Client: How does a binder grip a surface that mixes greasy strand side chains with charged groups and loop backbone? Burying the first is favorable, but the others need partners to replace the water they lose. My target is proline racemase, possibly one domain of it: MIYDAENTFLWQKDVASVGTGGIDSDVVYLGKGDAVQPLWLAVTVSAPLSDDATVTVETSEKETMAGKKTLGTFTLAKGERKLAAKLPVGVLGYVRVHVAAASGTLGAAKMNAVLVLDTDL

My starting nanobody, numbered sequentially along the chain, is: QVQLQESGGGLVQPGGSLRLSCAASGSISSILYMGWYRQPPGKQREWVATIDIGGGTHYADSVKGRFAISRDNAKNTVYLQMNDLKPEDTAVYYCNAISFFSDSWGQGTQVTVSS

Consultant: We can weigh replacements against the best design so far, the template. Every structure and binding outcome here is a prediction, with no experimental measurement behind it.

Client: Take I to R at position 31 in CDR1, D to G at 52 in CDR2, and D to S at 103 in CDR3. I31 has no steady contact, while D52 and D103 form salt bridges with target K110 and K82, respectively. Which way, if any, would binding move?

Consultant: Sharply downward, by prediction. No reliable pose emerges. Removing two acids near lysines while adding a positive charge plausibly spoils the electrostatic match.

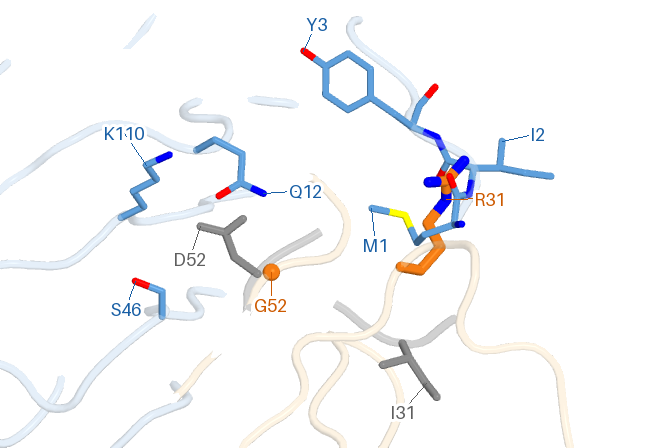
D to G at 52 and I to R at 31, overlaid on the template's pose, with old side chains gray, new ones orange, and target residues including M1 and K110 blue. Each close-up shows one of several predicted models, with close polar atoms joined by dashes; only those that persist from model to model count as bonds in the text.

Client: Is L to F at position 32, with D to Y at 52, worth pursuing? L32 in CDR1 rests against target M1 and T44, and D52 pairs with target K110.

Consultant: No, it is predicted to bind far worse, again without a trustworthy pose. Tyrosine cannot keep the salt bridge, and two new rings may crowd the interface.

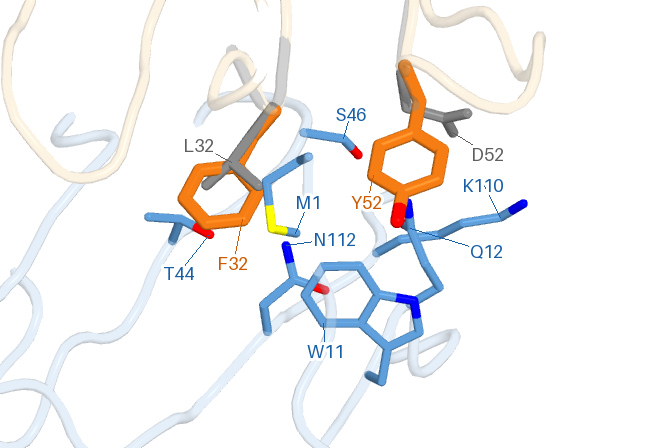
L to F at 32 and D to Y at 52, overlaid on the template's pose near target M1, T44 and K110.

Client: T50 in CDR2 lies against target S46 and hydrogen-bonds to its backbone and to target R81. Is T to N at position 50 likely to hurt?

Consultant: Yes, weaker binding is expected. Asparagine keeps only the backbone bond, and binder H58 also loses its packing against target S46. Threonine's compact branch probably supplies a fit that polarity alone cannot.

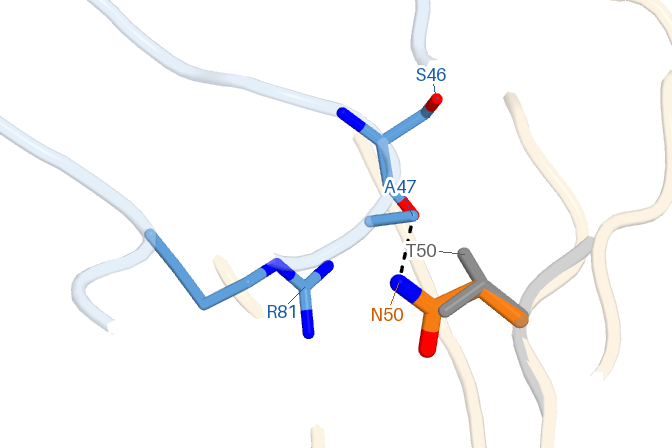
T to N at 50, beside target S46, A47 and R81.

Client: S102 in CDR3 only grazes target K82. Is S to H at position 102 predicted to bind more strongly?

Consultant: Yes, it appears to, and this becomes the template. H102 lies against target D120 and hydrogen-bonds to the backbone of target T119 and D120. Binder S99 and F101 also gain bonds to the backbone of target L121. The longer, polar side chain seems to help fasten the target's tail along CDR3.

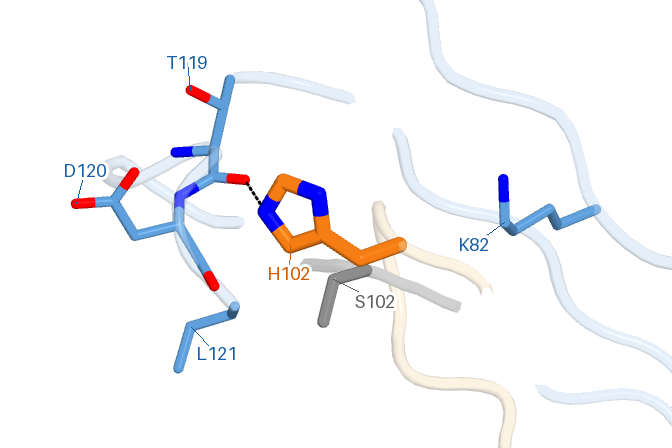
S to H at 102, with target K82, T119, D120 and L121.

Client: Consider L to K at position 32, Y to E at 33, and H to L at 58. L32 touches target T44. Y33 in CDR1 covers target T44 through S46, bonding to the S46 backbone and N112. H58 in CDR2 meets target S46 and K110, bonding to the serine. Better or worse?

Consultant: Worse, the prediction says. E33 gains a salt bridge to target R81 but covers less surface, K32 has no stable contact, and L58 merely skims the target. One charge pair apparently cannot repay the lost packing and hydrogen bonds.

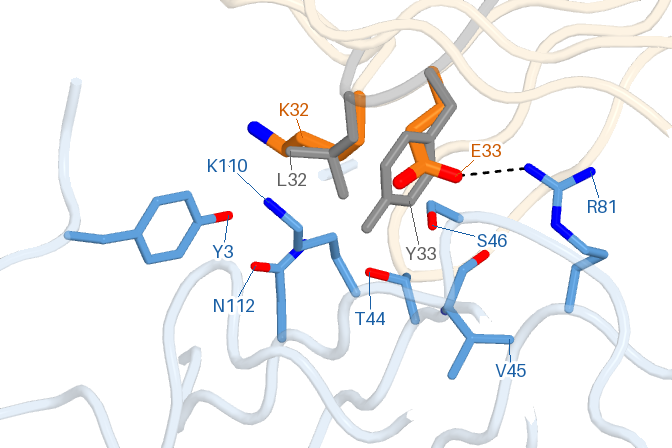
Y to E at 33 and L to K at 32, near target T44, S46, R81 and N112.

Client: S30 in CDR1 brushes target M1. In what direction would S to G at position 30 move binding?

Consultant: Predicted binding stays about level, so the template stands. Glycine brushes the same residue, suggesting that the hydroxyl contributes little.

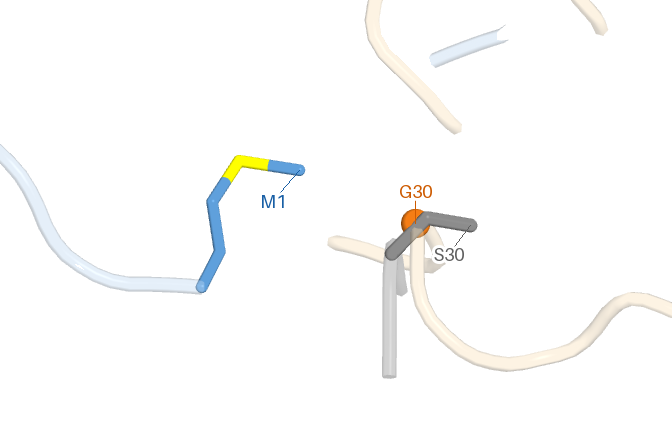
S to G at 30, beside target M1.

Client: F101 in CDR3 nestles among target W40, A42, A84, V116, D118, T119 and L121, and D103 pairs with target K82. Is F to Y at position 101, with D to E at 103, worth pursuing?

Consultant: No, modelled binding is much worse. Y101 bonds to target K82 and the D118 backbone but leaves W40, A42 and A84, while binder E103 loses the salt bridge. The hydroxyl may draw the ring off its greasy patch, though either replacement could contribute.

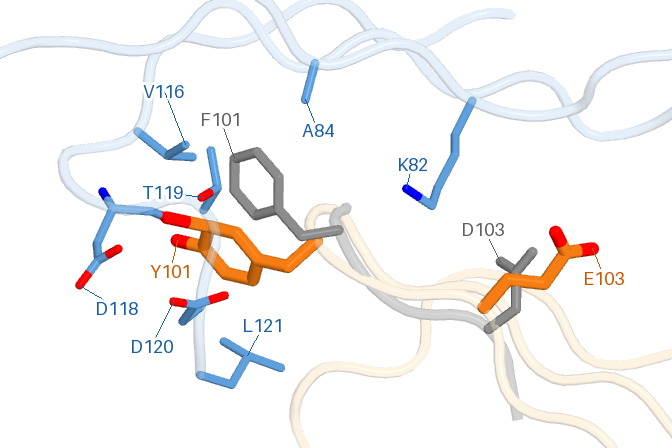
F to Y at 101 and D to E at 103, near target K82, V116 and D118.

Client: Would S to G at position 30, with H to T at 102, hurt? S30 brushes target M1, and H102 holds the backbone of target T119 and D120.

Consultant: Yes, it is predicted to hurt. T102 only grazes target K82, and the neighboring bonds to target L121 disappear. Since G30 alone is neutral, threonine is the likely cause, perhaps being too short, like serine, to reach the tail.

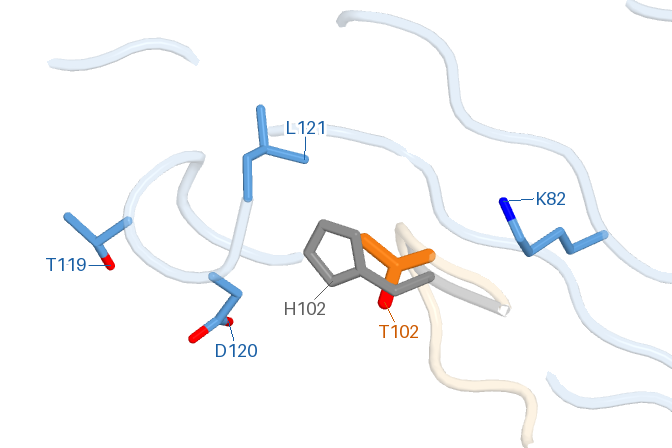
H to T at 102, with target K82 and T119 through L121.

Client: G54 in CDR2 has no steady contact, and D103 has its bridge to target K82. Is G to D at position 54, with D to E at 103, predicted to bind more strongly?

Consultant: Yes, and both pass into the template. D54 lightly touches target Q12, which gains a hydrogen bond from binder Y33, while E103 gives up the bridge. These contacts only partly explain the gain. They do suggest that the bridge is dispensable, casting more suspicion on the earlier tyrosine at 101.

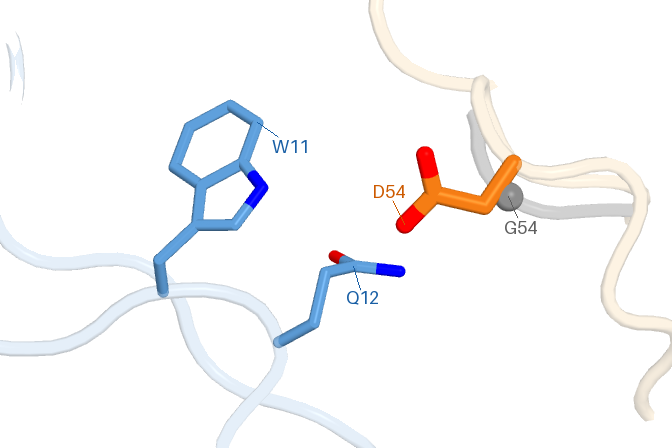
G to D at 54, near target W11 and Q12.

Client: Would binding be better or worse after F to N at position 101? The ring sits among target W40, A42, A84, V116, T119 and L121.

Consultant: Far worse, as computed. Asparagine bonds to the backbone of target D118 and T119 but abandons the hydrophobic patch. Burying that patch appears to be worth much more than the new hydrogen bonds.

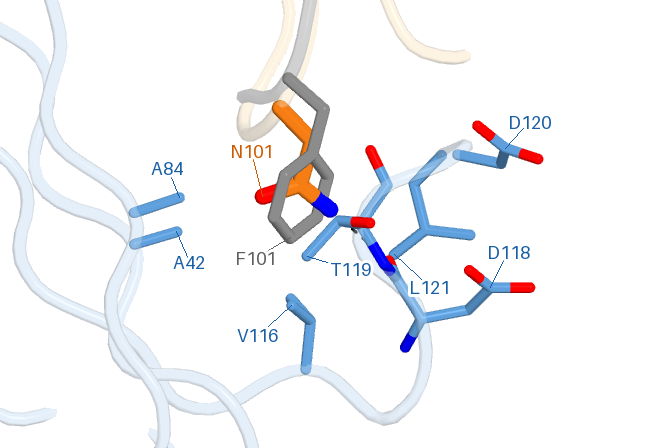
F to N at 101, among target A42, A84, V116, D118 and T119.

Client: H58 leans on target S46 and K110, and S99 in CDR3 bonds to the backbone of target L121. Where would H to I at position 58, with S to P at 99, move binding?

Consultant: Downward, in the prediction. I58 shifts to target A47 and A108, and P99 touches target L121 without bonding. Proline has neither a hydroxyl nor a backbone NH to donate, which may explain part of the loss.

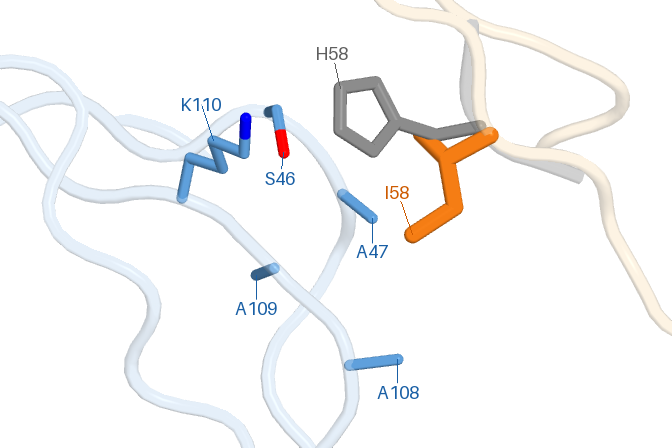
H to I at 58, near target S46, A47, A108 and K110.

Client: Is a design with L to M at position 32, T to V at 50, and I to T at 53 worth pursuing? L32 touches target T44, T50 bonds to target S46 and R81, and I53 in CDR2 meets target W11.

Consultant: No, expected binding falls steeply. M32 moves to target W11, T53 loses steady contact, and V50 keeps its packing but neither hydrogen bond. Valine resembles threonine without the hydroxyl, so that group is a plausible, though not isolated, cause.

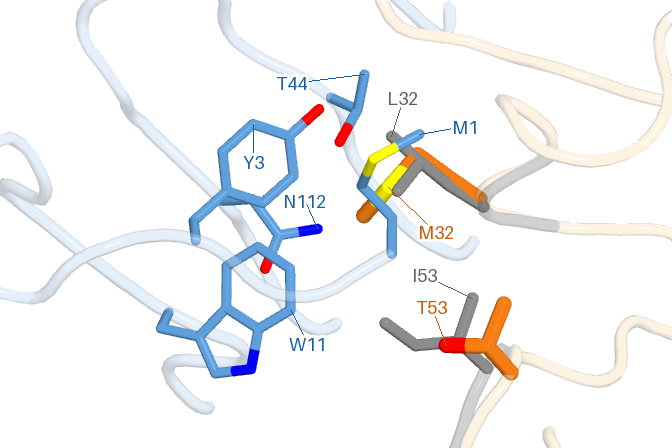
L to M at 32 and I to T at 53, near target W11 and T44.

Client: I98 in CDR3 rests against target R81. Is I to L at position 98 likely to hurt?

Consultant: No, predicted binding is about the same, and the template keeps isoleucine. Leucine reaches target R81 and K82, although binder T50 loses its bond to that arginine. Either aliphatic shape seems adequate beside these long side chains.

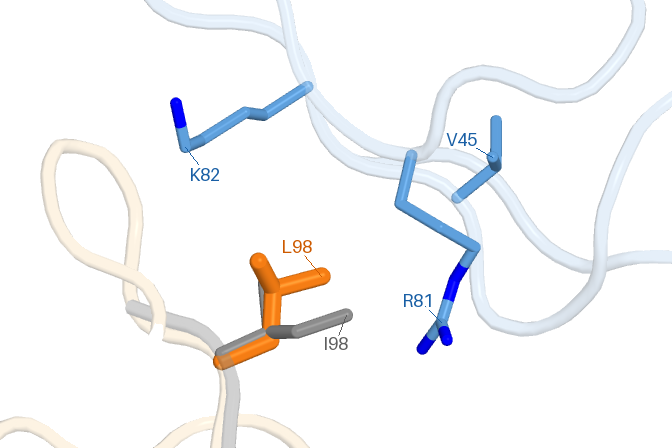
I to L at 98, beside target V45, R81 and K82.

Client: Take S to Q at position 99, F to L at 101, and E to Q at 103. S99 bonds to target L121, F101 fills the hydrophobic patch, and E103 grazes target K82. Is stronger binding predicted?

Consultant: No, it appears weaker. Q103 settles against target K82, but Q99 loses the tail bond, and L101 retains only target A84, V116 and L121. Reduced coverage and a looser tail are both plausible costs.

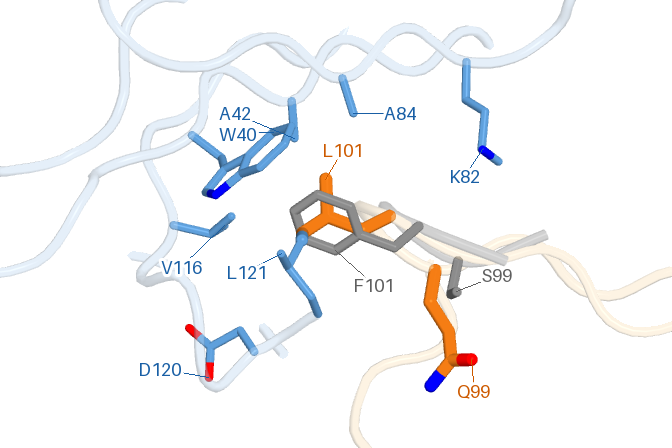
F to L at 101 and S to Q at 99, among target W40, A84, V116 and L121.

Client: What about I to V at position 31, I to R at 53, and H to W at 58? I31 has no stable contact, I53 touches target W11, and H58 meets target S46 and K110. Better or worse?

Consultant: Better, by prediction, and all three join the template. Neither V31 nor R53 holds a steady contact. W58 spans target S46, A47 and K110 and hydrogen-bonds to the serine. A broad ring with an NH donor is an attractive explanation, but its effect is not separated from the others.

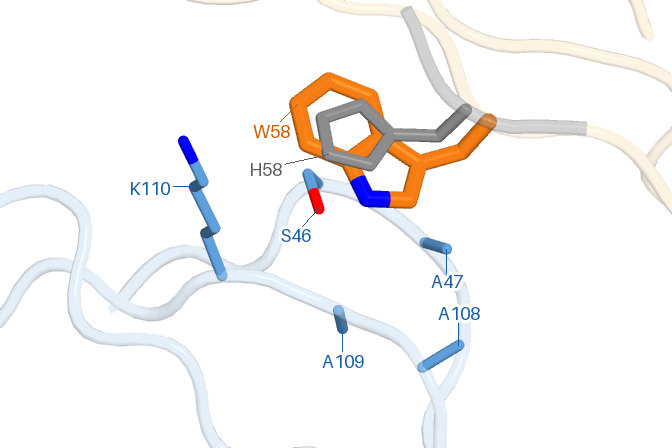
H to W at 58, near target S46, A47 and K110.

Client: With W58 spanning those residues and S99 bonded to target L121, which way would W to I at position 58, plus S to H at 99, move binding?

Consultant: Downward, as modelled. I58 touches target S46, A47 and A108 but loses K110 and the hydrogen bond. Binder H99 contacts the tail without bonding. Both positions may need polar contacts as well as packing.

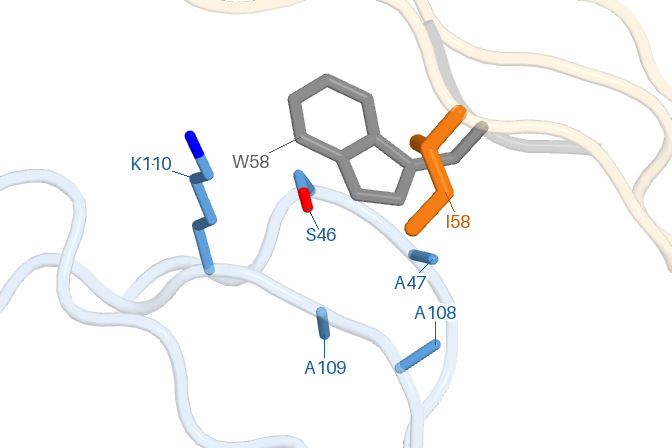
W to I at 58, near target S46, A47, A108 and K110.

Client: Y33 covers target V45 and S46 and bonds to target N112. F100 in CDR3 lies across target W11, A42, T44, N112 and V114. Is Y to N at position 33, with F to Y at 100, worth pursuing?

Consultant: No, predicted binding is far weaker. N33 scarcely reaches the target, and Y100 trades target W11, T44 and N112 for V116 and L121. Losing one ring and making another more polar could each be costly.

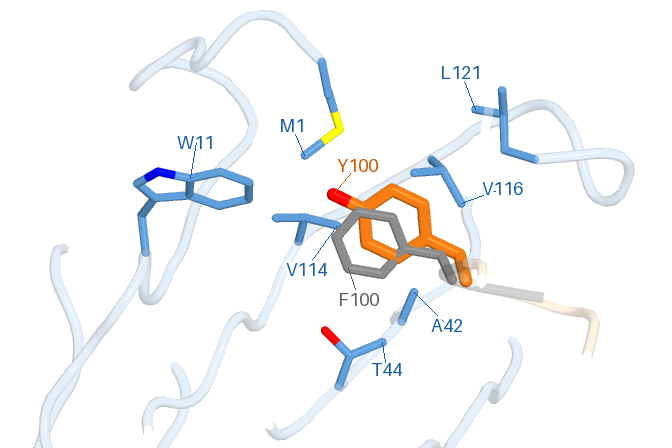
F to Y at 100, among target W11, A42, V114 and L121.

Client: Would F to L at position 100 alone hurt, given that ring's contacts across the target's strands?

Consultant: No, binding is expected to stay similar, and the template is unchanged. L100 touches target A42, V114 and L121. A smaller hydrophobic side chain apparently suffices here.

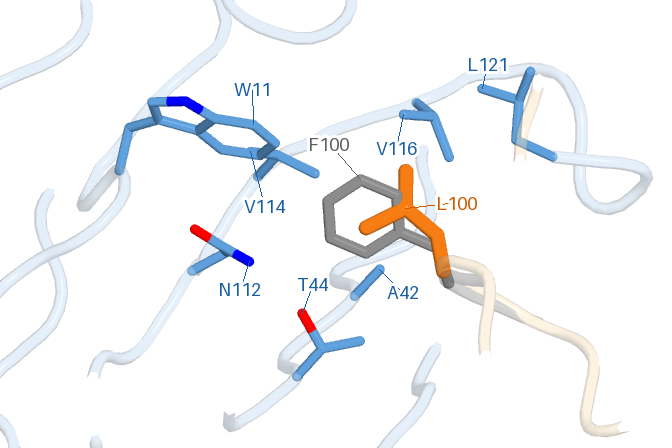
F to L at 100, among target W11, A42, V114 and L121.

Client: Which design comes out best overall?

Consultant: The one carrying V31, R53, D54, W58, H102 and E103. It has a confidently modelled interface and is predicted to bind far better than the start: QVQLQESGGGLVQPGGSLRLSCAASGSISSVLYMGWYRQPPGKQREWVATIDRDGGTWYADSVKGRFAISRDNAKNTVYLQMNDLKPEDTAVYYCNAISFFHESWGQGTQVTVSS

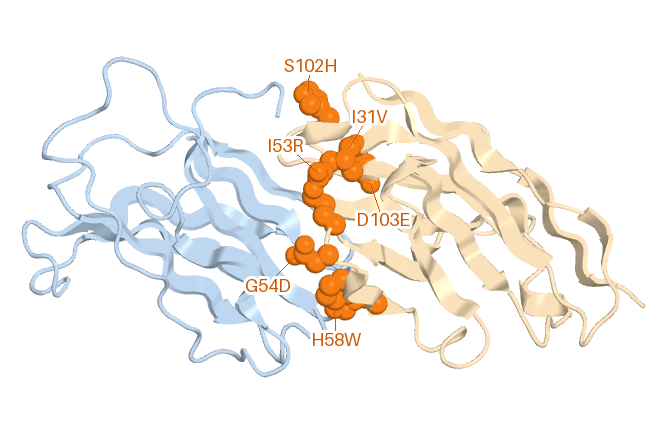
The final complex, with the target pale blue, the binder pale orange, and side chains that differ from the start as orange spheres.

Client: What does this target want from a binder?

Consultant: The predictions favor hydrophobic CDR3 side chains on the target's strands: phenylalanine at 101, and phenylalanine or leucine at 100. Beside them, they favor S99 and H102 hydrogen-bonding to the backbone of the target's tail, with isoleucine or leucine at 98. Around target S46, they favor a small hydroxyl-bearing threonine at 50 and rings that can both pack and bond, Y33 and W58, although support for those rings comes from combined replacements.

They disfavor asparagine at 50 or 101 and a short side chain at 102. Designs replacing L32, Y33, D52 or S99 also fare worse, always alongside other changes. Above all, they caution against giving up a well-packed surface to gain a hydrogen bond or charge pair.